# Sequential Substitutions in a Helical Minibinder Against a DUF5622 Domain-Containing Protein

## The site and the starting point

The target was a DUF5622 domain-containing protein from Desulfurococcaceae. The surface addressed here poses a mixed chemical problem: greasy side chains lie close to charged and polar ones, drawn from strands, helices and loops. A binder must cover the nonpolar patches without stranding a charge against them, and must answer the target's own charges with suitable partners. The binder was a 68-residue helical minibinder whose first two helices faced the target.

Every structure and every verdict in this document came from computation, not from a binding experiment. In each round, one or two substitutions were made in the incumbent, the best design so far, and the result was compared with it.

Target sequence: MGLKHGKYVYVDRLDGSYVKVRVLNIRFHKKTEEKIDVTNPTRYIVTGTVVSKPPARAIVISIEALPEEVRNLVRSV

Starting binder sequence: SEEDEIQELLELAYVQFDRLVRSKDPEIRRIIRDTLYFLIQVLMENTKNEEILEELEEILAKVKEEEQ

Computed backbone of the complex, before any changes:
């Protein structure tokens, strides 16, 4: 699991807008293996990019699928 | 490439810092700060580029000042 396993998703805010978020799925060549904890807010880098229509073929997820703290971050953009 | 990924994540660190400075809500600030510490730590452990390491040290110092 290297740096290339991180990816961007667009979070549907359910109000006609979408926020670009980078999901960190990073394991930087450490000996100790850790599962990706999707409930951990630090794994989500909420960008300042807000669009009304995600790019074609973008991964779109509902804001409801995010941990509560990340939902607050996404709403604050 | 791995170098391109590191540069992209560094850009995200700058974005997160800007958001930290602009945020007034203590809960939002805490979440951004924790994320930024994690991102900076990960980047420092995974690059040998001295220029990037210097930028990361500068961001880290600024984040610590924001806590005061």
């Amino acid at each position: 699991m290297g740096l290339k396993h991180g990816k961007y998703v667009y979070v549907d805010r359910l109000d006609g807008s979408y926020v670009k978020v980078r999901v960190l799925n990073i394991r930087f060549h450490k000996k100790t293996e850790e599962k990706i904890d999707v409930t951990n807010p630090t794994r989500y880098i909420v960008t300042g990019t807000v669009v009304s229509k995600p790019p074609a073929r973008a991964i779109v997820i509902s804001i409801e699928a995010l941990p509560e703290e990340v939902r607050n971050l996404v709403r604050s953009v | 490439s791995e170098e391109d990924e590191i540069q992209e994540l560094l850009e995200l660190a700058y974005v997160q810092f800007d958001r930290l400075v602009r945020s007034k809500d203590p809960e939002i600030r805490r979440i951004i700060r924790d994320t930024l510490y994690f991102l900076i730590q990960v980047l420092m452990e995974n690059t040998k580029n001295e220029e990037i390491l210097e930028e990361l040290e500068e961001i880290l110092a600024k984040v610590k000042e924001e806590e005061q």

In the starting model, binder helix 1 ran along target residues Leu3, Tyr8, Arg22 and Ile45, while binder helix 2 lay over Thr42, Glu69, Asn72 and Leu73.

## Round 1: Glu5 to Lys

Glu5, on binder helix 1, packed against target Leu3 and formed a salt bridge with target Arg22. The substitution reversed its charge. The variant was far inferior by the score, and the starting design remained the incumbent. The model no longer settled on a trustworthy placement, so no new contacts could be read. A likely reason is repulsion between Lys5 and Arg22, where there had been attraction.

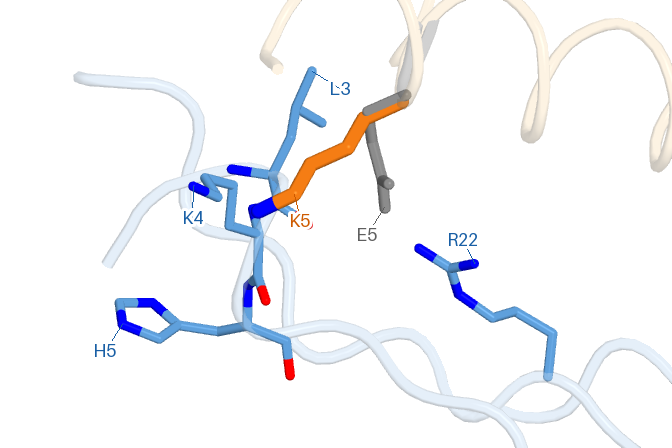
Binder Glu5 (gray) to Lys (orange), laid onto the earlier design's pose, with target Leu3, Lys4, His5 and Arg22 in blue. In every panel, a dashed line is a polar contact in that particular model; only those that persist from model to model count as bonds in the text.

## Round 2: Ile31 to Trp

Ile31, on binder helix 2, packed on target Glu69 and Leu73. Trp is also nonpolar but much larger. This variant too fell far below the incumbent, which was retained. Again the interface was not modelled with confidence. The bulk of the indole was probably too much for a position that had held a medium-sized side chain.

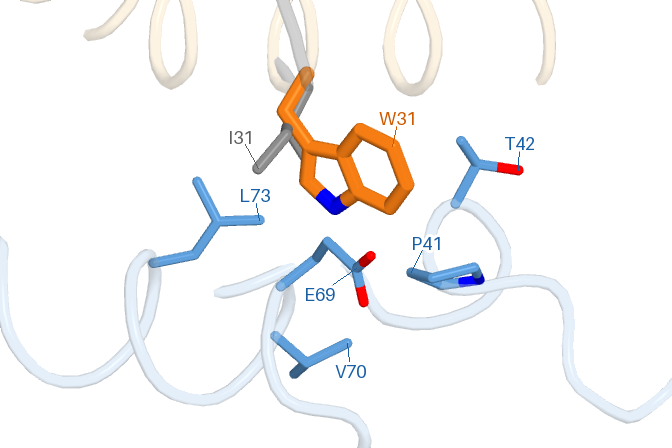
Binder Ile31 to Trp, with target Pro41, Thr42, Glu69, Val70 and Leu73.

## Round 3: Glu27 to Phe

Glu27, near the start of binder helix 2, sat close to target Glu69, an unfavorable pairing of like charges. Phe removed that charge and added an aromatic ring. By the score the result was inferior, and the incumbent stood. Phe27 packed on target Glu69 and Asn72, while the salt bridge from binder Arg30 to Glu69 disappeared. One plausible reading is that a greasy ring gained little from a charged and a polar neighbor.

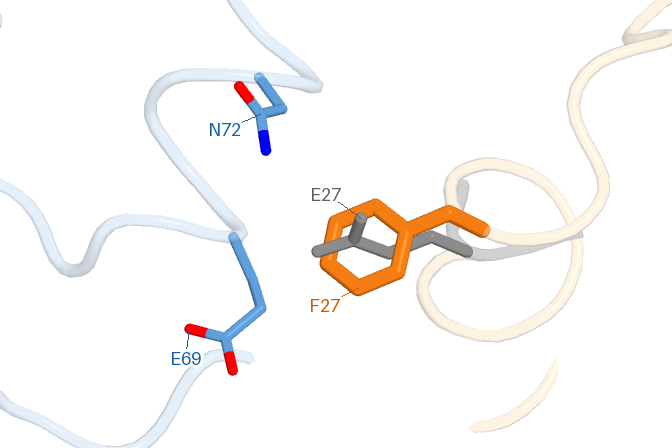
Binder Glu27 to Phe, with target Glu69 and Asn72.

## Round 4: Ile6 to Val and Leu12 to Ala

Both substitutions trimmed nonpolar side chains on binder helix 1. Ile6 only grazed target Leu3, whereas Leu12 packed on target Arg22 and Ile45. The pair was far inferior by the score and was not carried forward. No reliable contacts remained for either residue. Lost nonpolar volume is a reasonable explanation, but the round could not divide the blame between the two.

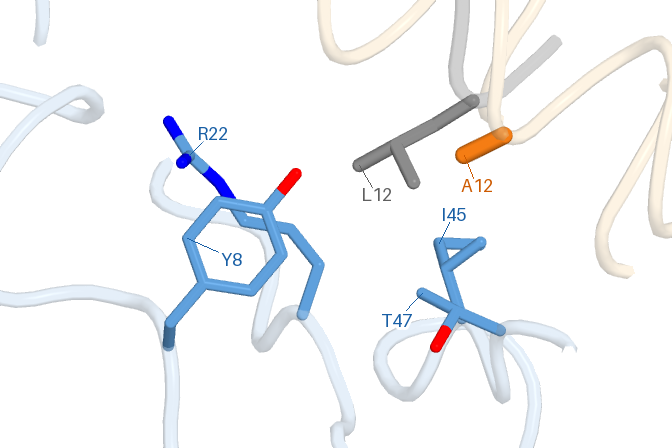
Binder Leu12 to Ala, with target Tyr8, Arg22, Ile45 and Thr47.

## Round 5: Leu39 to Met

Leu39, on binder helix 2, made light contact with target Leu24 and Ile45. Met is similar in size and also nonpolar, but more flexible. The score was essentially unchanged, so the incumbent was kept. Met39 packed on Ile45, while binder Glu5 lost its packing on Leu3. The similar character of the two side chains probably accounts for the tie.

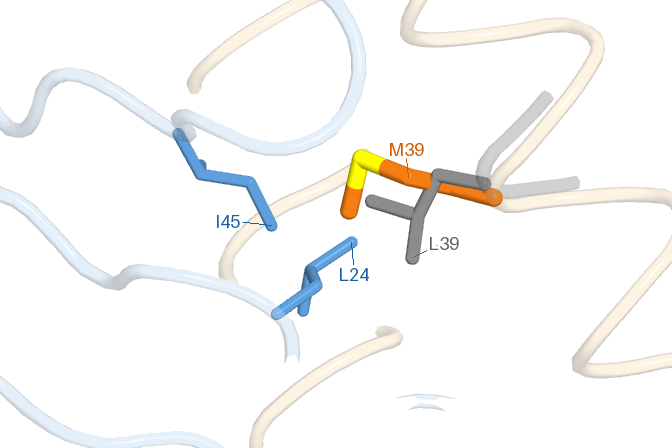
Binder Leu39 to Met, with target Leu24 and Ile45.

## Round 6: Ile31 to Thr and Phe38 to Val

Both substitutions fell on binder helix 2 and reduced nonpolar bulk. Ile31 packed on target Glu69 and Leu73; Phe38 packed on target Leu24, Thr42 and Arg43. The double variant was superior by the score and became the new incumbent. Thr31 still packed on Glu69 and Leu73, while Val38 kept only Thr42. The Arg30 salt bridge with Glu69 was lost, as was the close approach of Glu27 to that residue. Thr31 may have suited its partly polar surroundings better, but the shared result did not show which substitution helped.

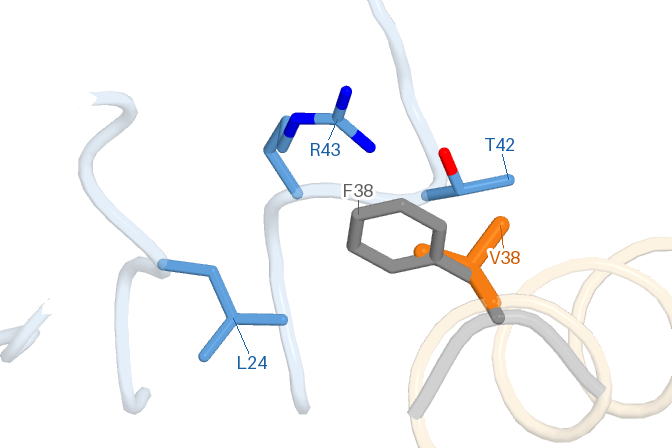
Binder Phe38 to Val, with target Leu24, Thr42 and Arg43.

## Round 7: Thr35 to Ile

In the new incumbent, Thr35 on binder helix 2 packed on target Thr42 and Ile45. Ile replaced its hydroxyl group with more hydrocarbon. The variant was superior by the score and was carried forward. Ile35 lay near target Pro41, Thr42, Tyr44, Ile45 and Leu73, though it touched each only lightly. A greasier side chain plausibly suited this largely nonpolar neighborhood, even without firm packing.

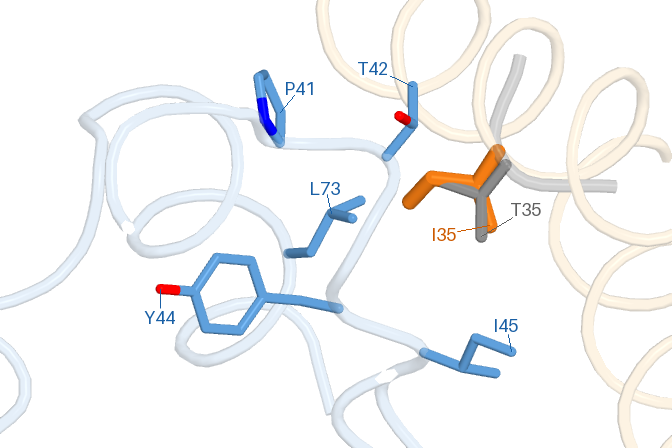
Binder Thr35 to Ile, with target Pro41, Thr42, Tyr44, Ile45 and Leu73.

## Round 8: Ile35 to Glu

The same position was changed again, this time from Ile, with its light contacts across that nonpolar neighborhood, to a charged side chain. The outcome was far inferior by the score, and Ile35 stayed. The model lost confidence in the interface. Placing a negative charge among mostly nonpolar residues, with no basic partner evident, probably carried a heavy cost.

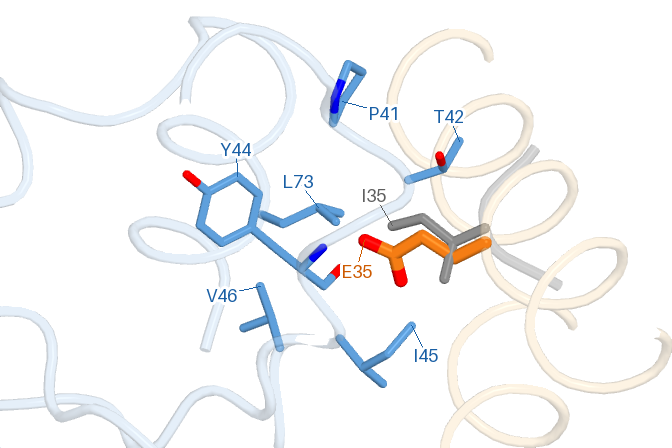
Binder Ile35 to Glu, with target Pro41, Thr42, Tyr44, Ile45, Val46 and Leu73.

## Round 9: Leu12 to Ile and Asn46 to Met

Leu12 packed on target Arg22 and Ile45. Asn46, near the end of binder helix 2, packed on target Leu3. Together the substitutions were far inferior by the score, and the incumbent was unchanged. Ile12 kept Ile45 but lost Arg22, Met46 shifted to target His5, and binder Arg19 lost its hydrogen bond to the backbone of Leu73. The altered side-chain shape at position 12 may have contributed, but the two effects could not be separated.

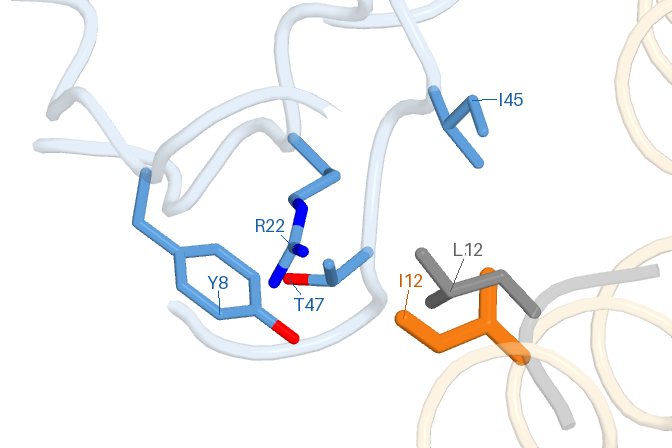
Binder Leu12 to Ile, with target Tyr8, Arg22, Ile45 and Thr47.

## Round 10: Gln16 to Asn

Gln16, on binder helix 1, packed on target Ile45 and hydrogen-bonded to the backbone of Val46. Asn has the same amide on a shorter chain. The two designs were level by the score, and Gln16 was retained. Asn16 kept the backbone hydrogen bond but gave up the packing. Elsewhere, binder Ile28 gained packing on Asn72, and Arg19 lost a hydrogen bond to the Val46 backbone. Keeping the amide may have been what mattered.

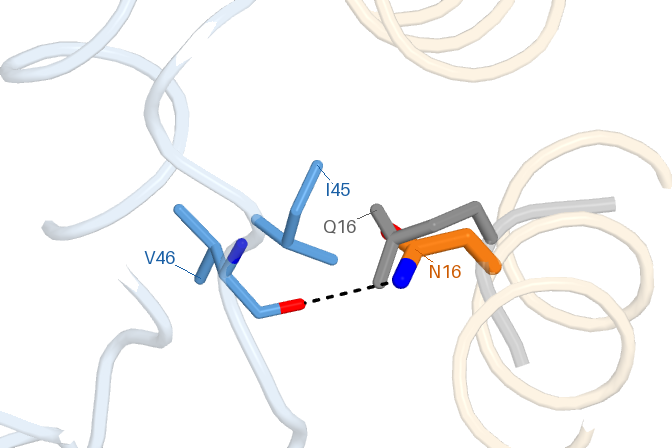
Binder Gln16 to Asn, with target Ile45 and Val46.

## Round 11: Asp34 to Glu

Asp34, on binder helix 2, made only glancing contact with target Thr42. Glu lengthened the side chain and preserved its charge. Nothing meaningful separated the variant from the incumbent, which was kept. Glu34 touched Thr42 just as lightly, in keeping with so conservative a change.

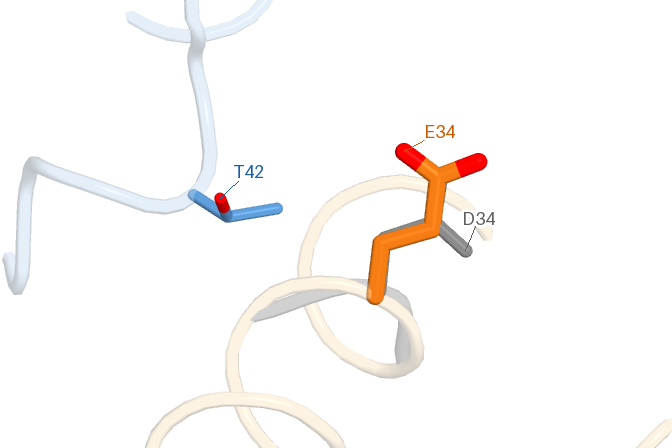
Binder Asp34 to Glu, with target Thr42.

## Round 12: Asn46 to Gln

Asn46 packed on target Leu3. Gln extended it while keeping the amide. The score hardly moved, and the incumbent stood. Gln46 also packed on Leu3, so the similar chemistry and the preserved contact both fit the tie.

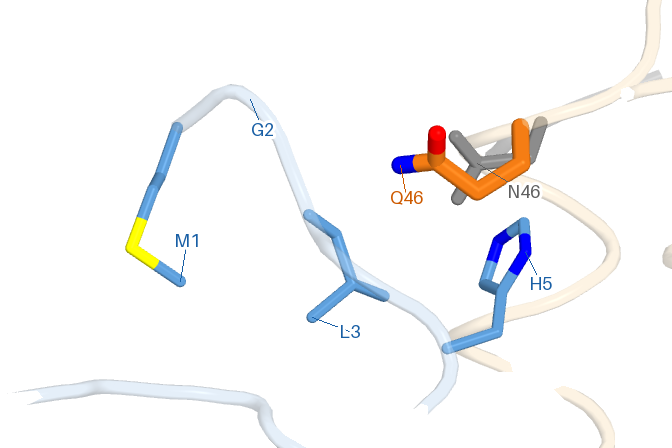
Binder Asn46 to Gln, with target Met1, Gly2, Leu3 and His5.

## Round 13: Gln16 to Tyr and Leu39 to Met

Gln16 packed on target Ile45 and hydrogen-bonded to the Val46 backbone; Leu39 packed on Ile45. The pair was far inferior by the score and was dropped. Tyr16 gained packing on Val46 and Leu73 and kept the backbone hydrogen bond, and Met39 stayed on Ile45. However, Leu12 lost Arg22, and Arg19 exchanged its hydrogen bonds to Ser76 and the Leu73 backbone for one to the Thr47 backbone. Since Met39 alone had been neutral in the starting design, the bulk of Tyr16 was the likelier culprit, though not a proven one.

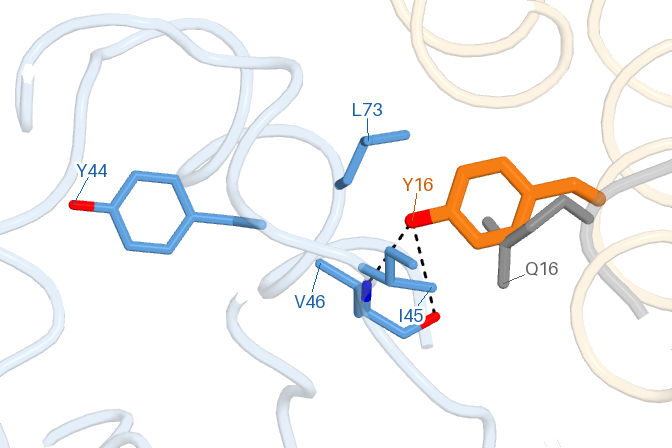
Binder Gln16 to Tyr, with target Tyr44, Ile45, Val46 and Leu73.

## Round 14: Ile32 to Leu

Ile32, on binder helix 2, packed on target Leu73. Leu has the same atoms in a different branching pattern. The variant was superior by the score and became the incumbent. Leu32 packed on the same residue, so the listed contacts do not explain the gain; a better fit of the side-chain shape is only a possibility.

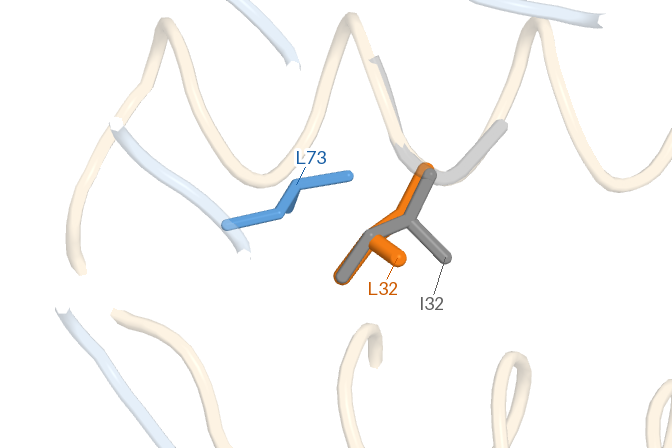
Binder Ile32 to Leu, with target Leu73.

## Round 15: Val38 to Phe

This substitution restored the starting residue at position 38, where Val packed on target Thr42. By the score it made no real difference, and Val38 remained. Phe38 reached Leu24, Ile26, Thr42 and Arg43, but binder Ile35 lost its packing on Thr42. That loss may have offset the added contacts.

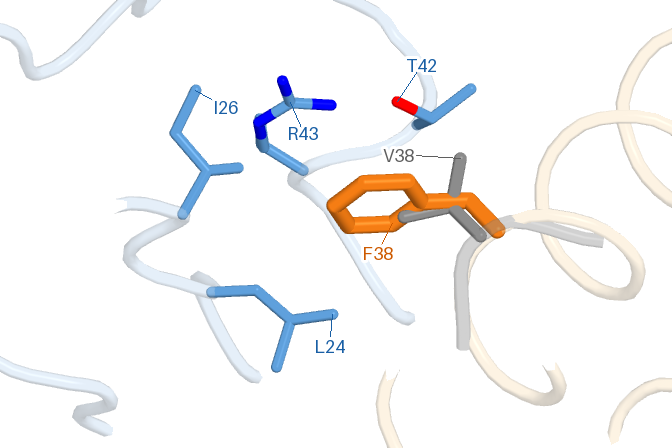
Binder Val38 to Phe, with target Leu24, Ile26, Thr42 and Arg43.

## Round 16: Glu2 to Asp and Leu39 to Met

Glu2, at the start of binder helix 1, had no lasting target contact, while Leu39 packed on target Ile45. The pair was on a par with the incumbent, which was retained. Asp2 brushed target Lys4, Met39 held Ile45, and binder Leu9 lost its packing on Arg22. Both substitutions preserved the general character of the side chain, which fits the small effect.

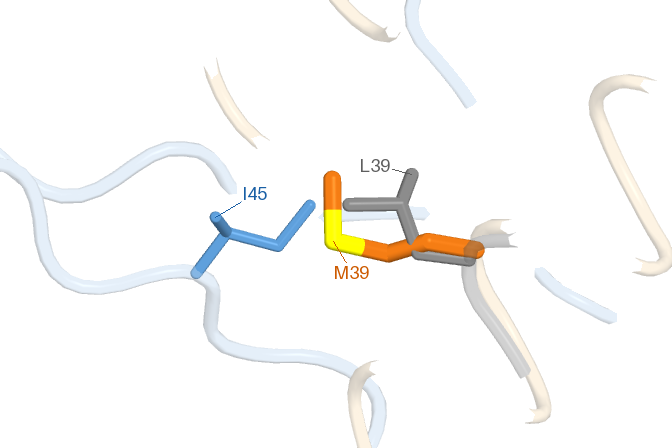
Binder Leu39 to Met, with target Ile45.

## Round 17: Asp34 to Met

Asp34 still only skimmed target Thr42. Met replaced its charge with a longer nonpolar chain. The result was again a tie, and Asp34 stayed. Met34 packed on Pro41 and Thr42, and binder Val42 gained packing on target Met1 and Leu3. These extra contacts brought no predicted benefit, and the model does not show why.

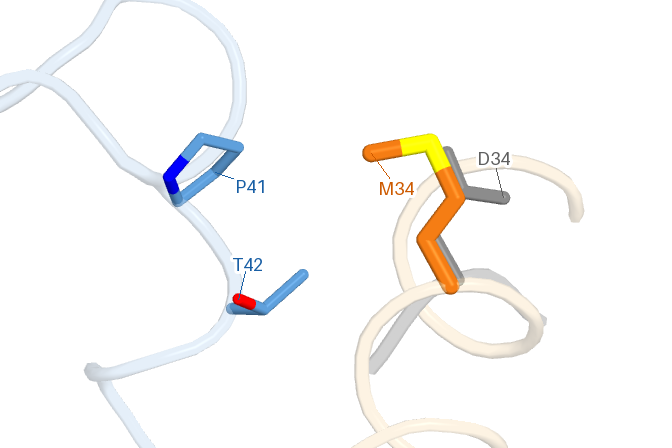
Binder Asp34 to Met, with target Pro41 and Thr42.

## Round 18: Asp18 to Ala

Asp18, on binder helix 1, had no lasting contact with the target. Ala removed its charge and most of its side chain. The variant was far inferior by the score, and the incumbent was kept. Ala18 had no target contact either, so the interface offers no explanation; a role within the binder itself is possible but untested.

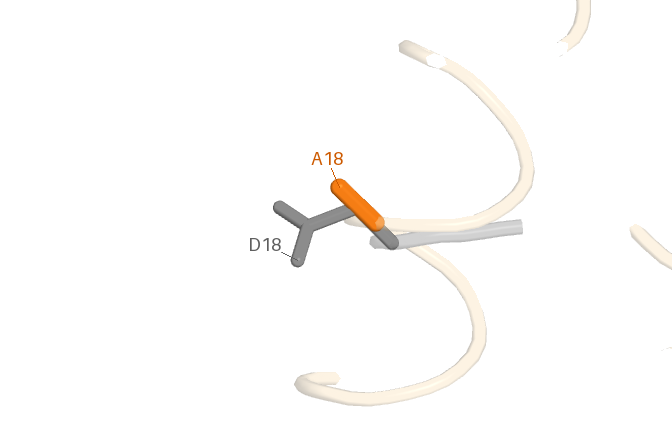
Binder Asp18 to Ala, with no target residue close enough to be drawn.

## The final design

The best design was therefore the incumbent from round 14, carrying Ile31 to Thr, Thr35 to Ile, Phe38 to Val and Ile32 to Leu. It was far superior to the starting design by the score, and its interface was modelled with confidence.

Final binder sequence: SEEDEIQELLELAYVQFDRLVRSKDPEIRRTLRDILYVLIQVLMENTKNEEILEELEEILAKVKEEEQ

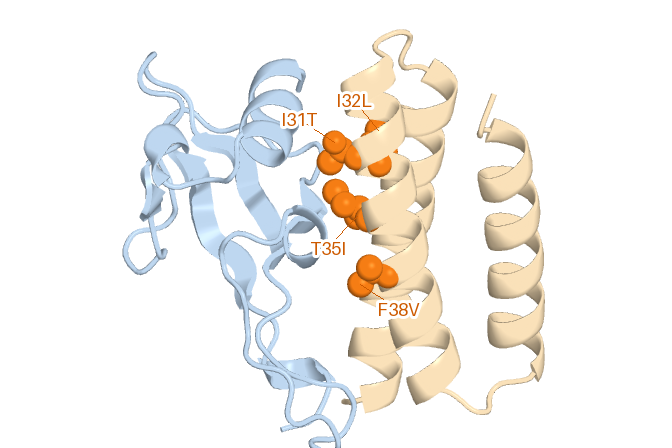
The final complex, with the target in pale blue, the binder in pale orange and the side chains that differ from the start as orange spheres.

## What this target wants from a binder

On binder helix 1, the predictions favored an acid at position 5, facing target Arg22 and Leu3; Lys there was heavily penalized. Glu8, never varied, also paired with Arg22 and bonded to Tyr8. Leu12 appeared worth keeping against Arg22 and Ile45, although both losing changes there came with a partner. Position 16 accepted either amide, Gln or Asn, while Tyr was probably too large. Arg19, also unvaried, hydrogen-bonded to the Leu73 backbone and Ser76. Asp18 should be kept, despite its lack of target contact.

On binder helix 2, the predictions favored nonpolar side chains toward Thr42, Ile45 and Leu73. Ile surpassed Thr at position 35, where Glu failed badly, and Leu surpassed Ile at 32. Thr31 belonged to a winning pair, so its own share is uncertain, but Trp there was strongly disfavored. Position 38 tolerated Val or Phe, 39 Leu or Met, 46 Asn or Gln, and 34 Asp, Glu or Met.

The main things to avoid were a positive charge facing Arg22, a negative charge in the nonpolar patch near Ile45, and oversized aromatics at positions 27, 31 and probably 16. More contacts did not reliably mean a better predicted interface.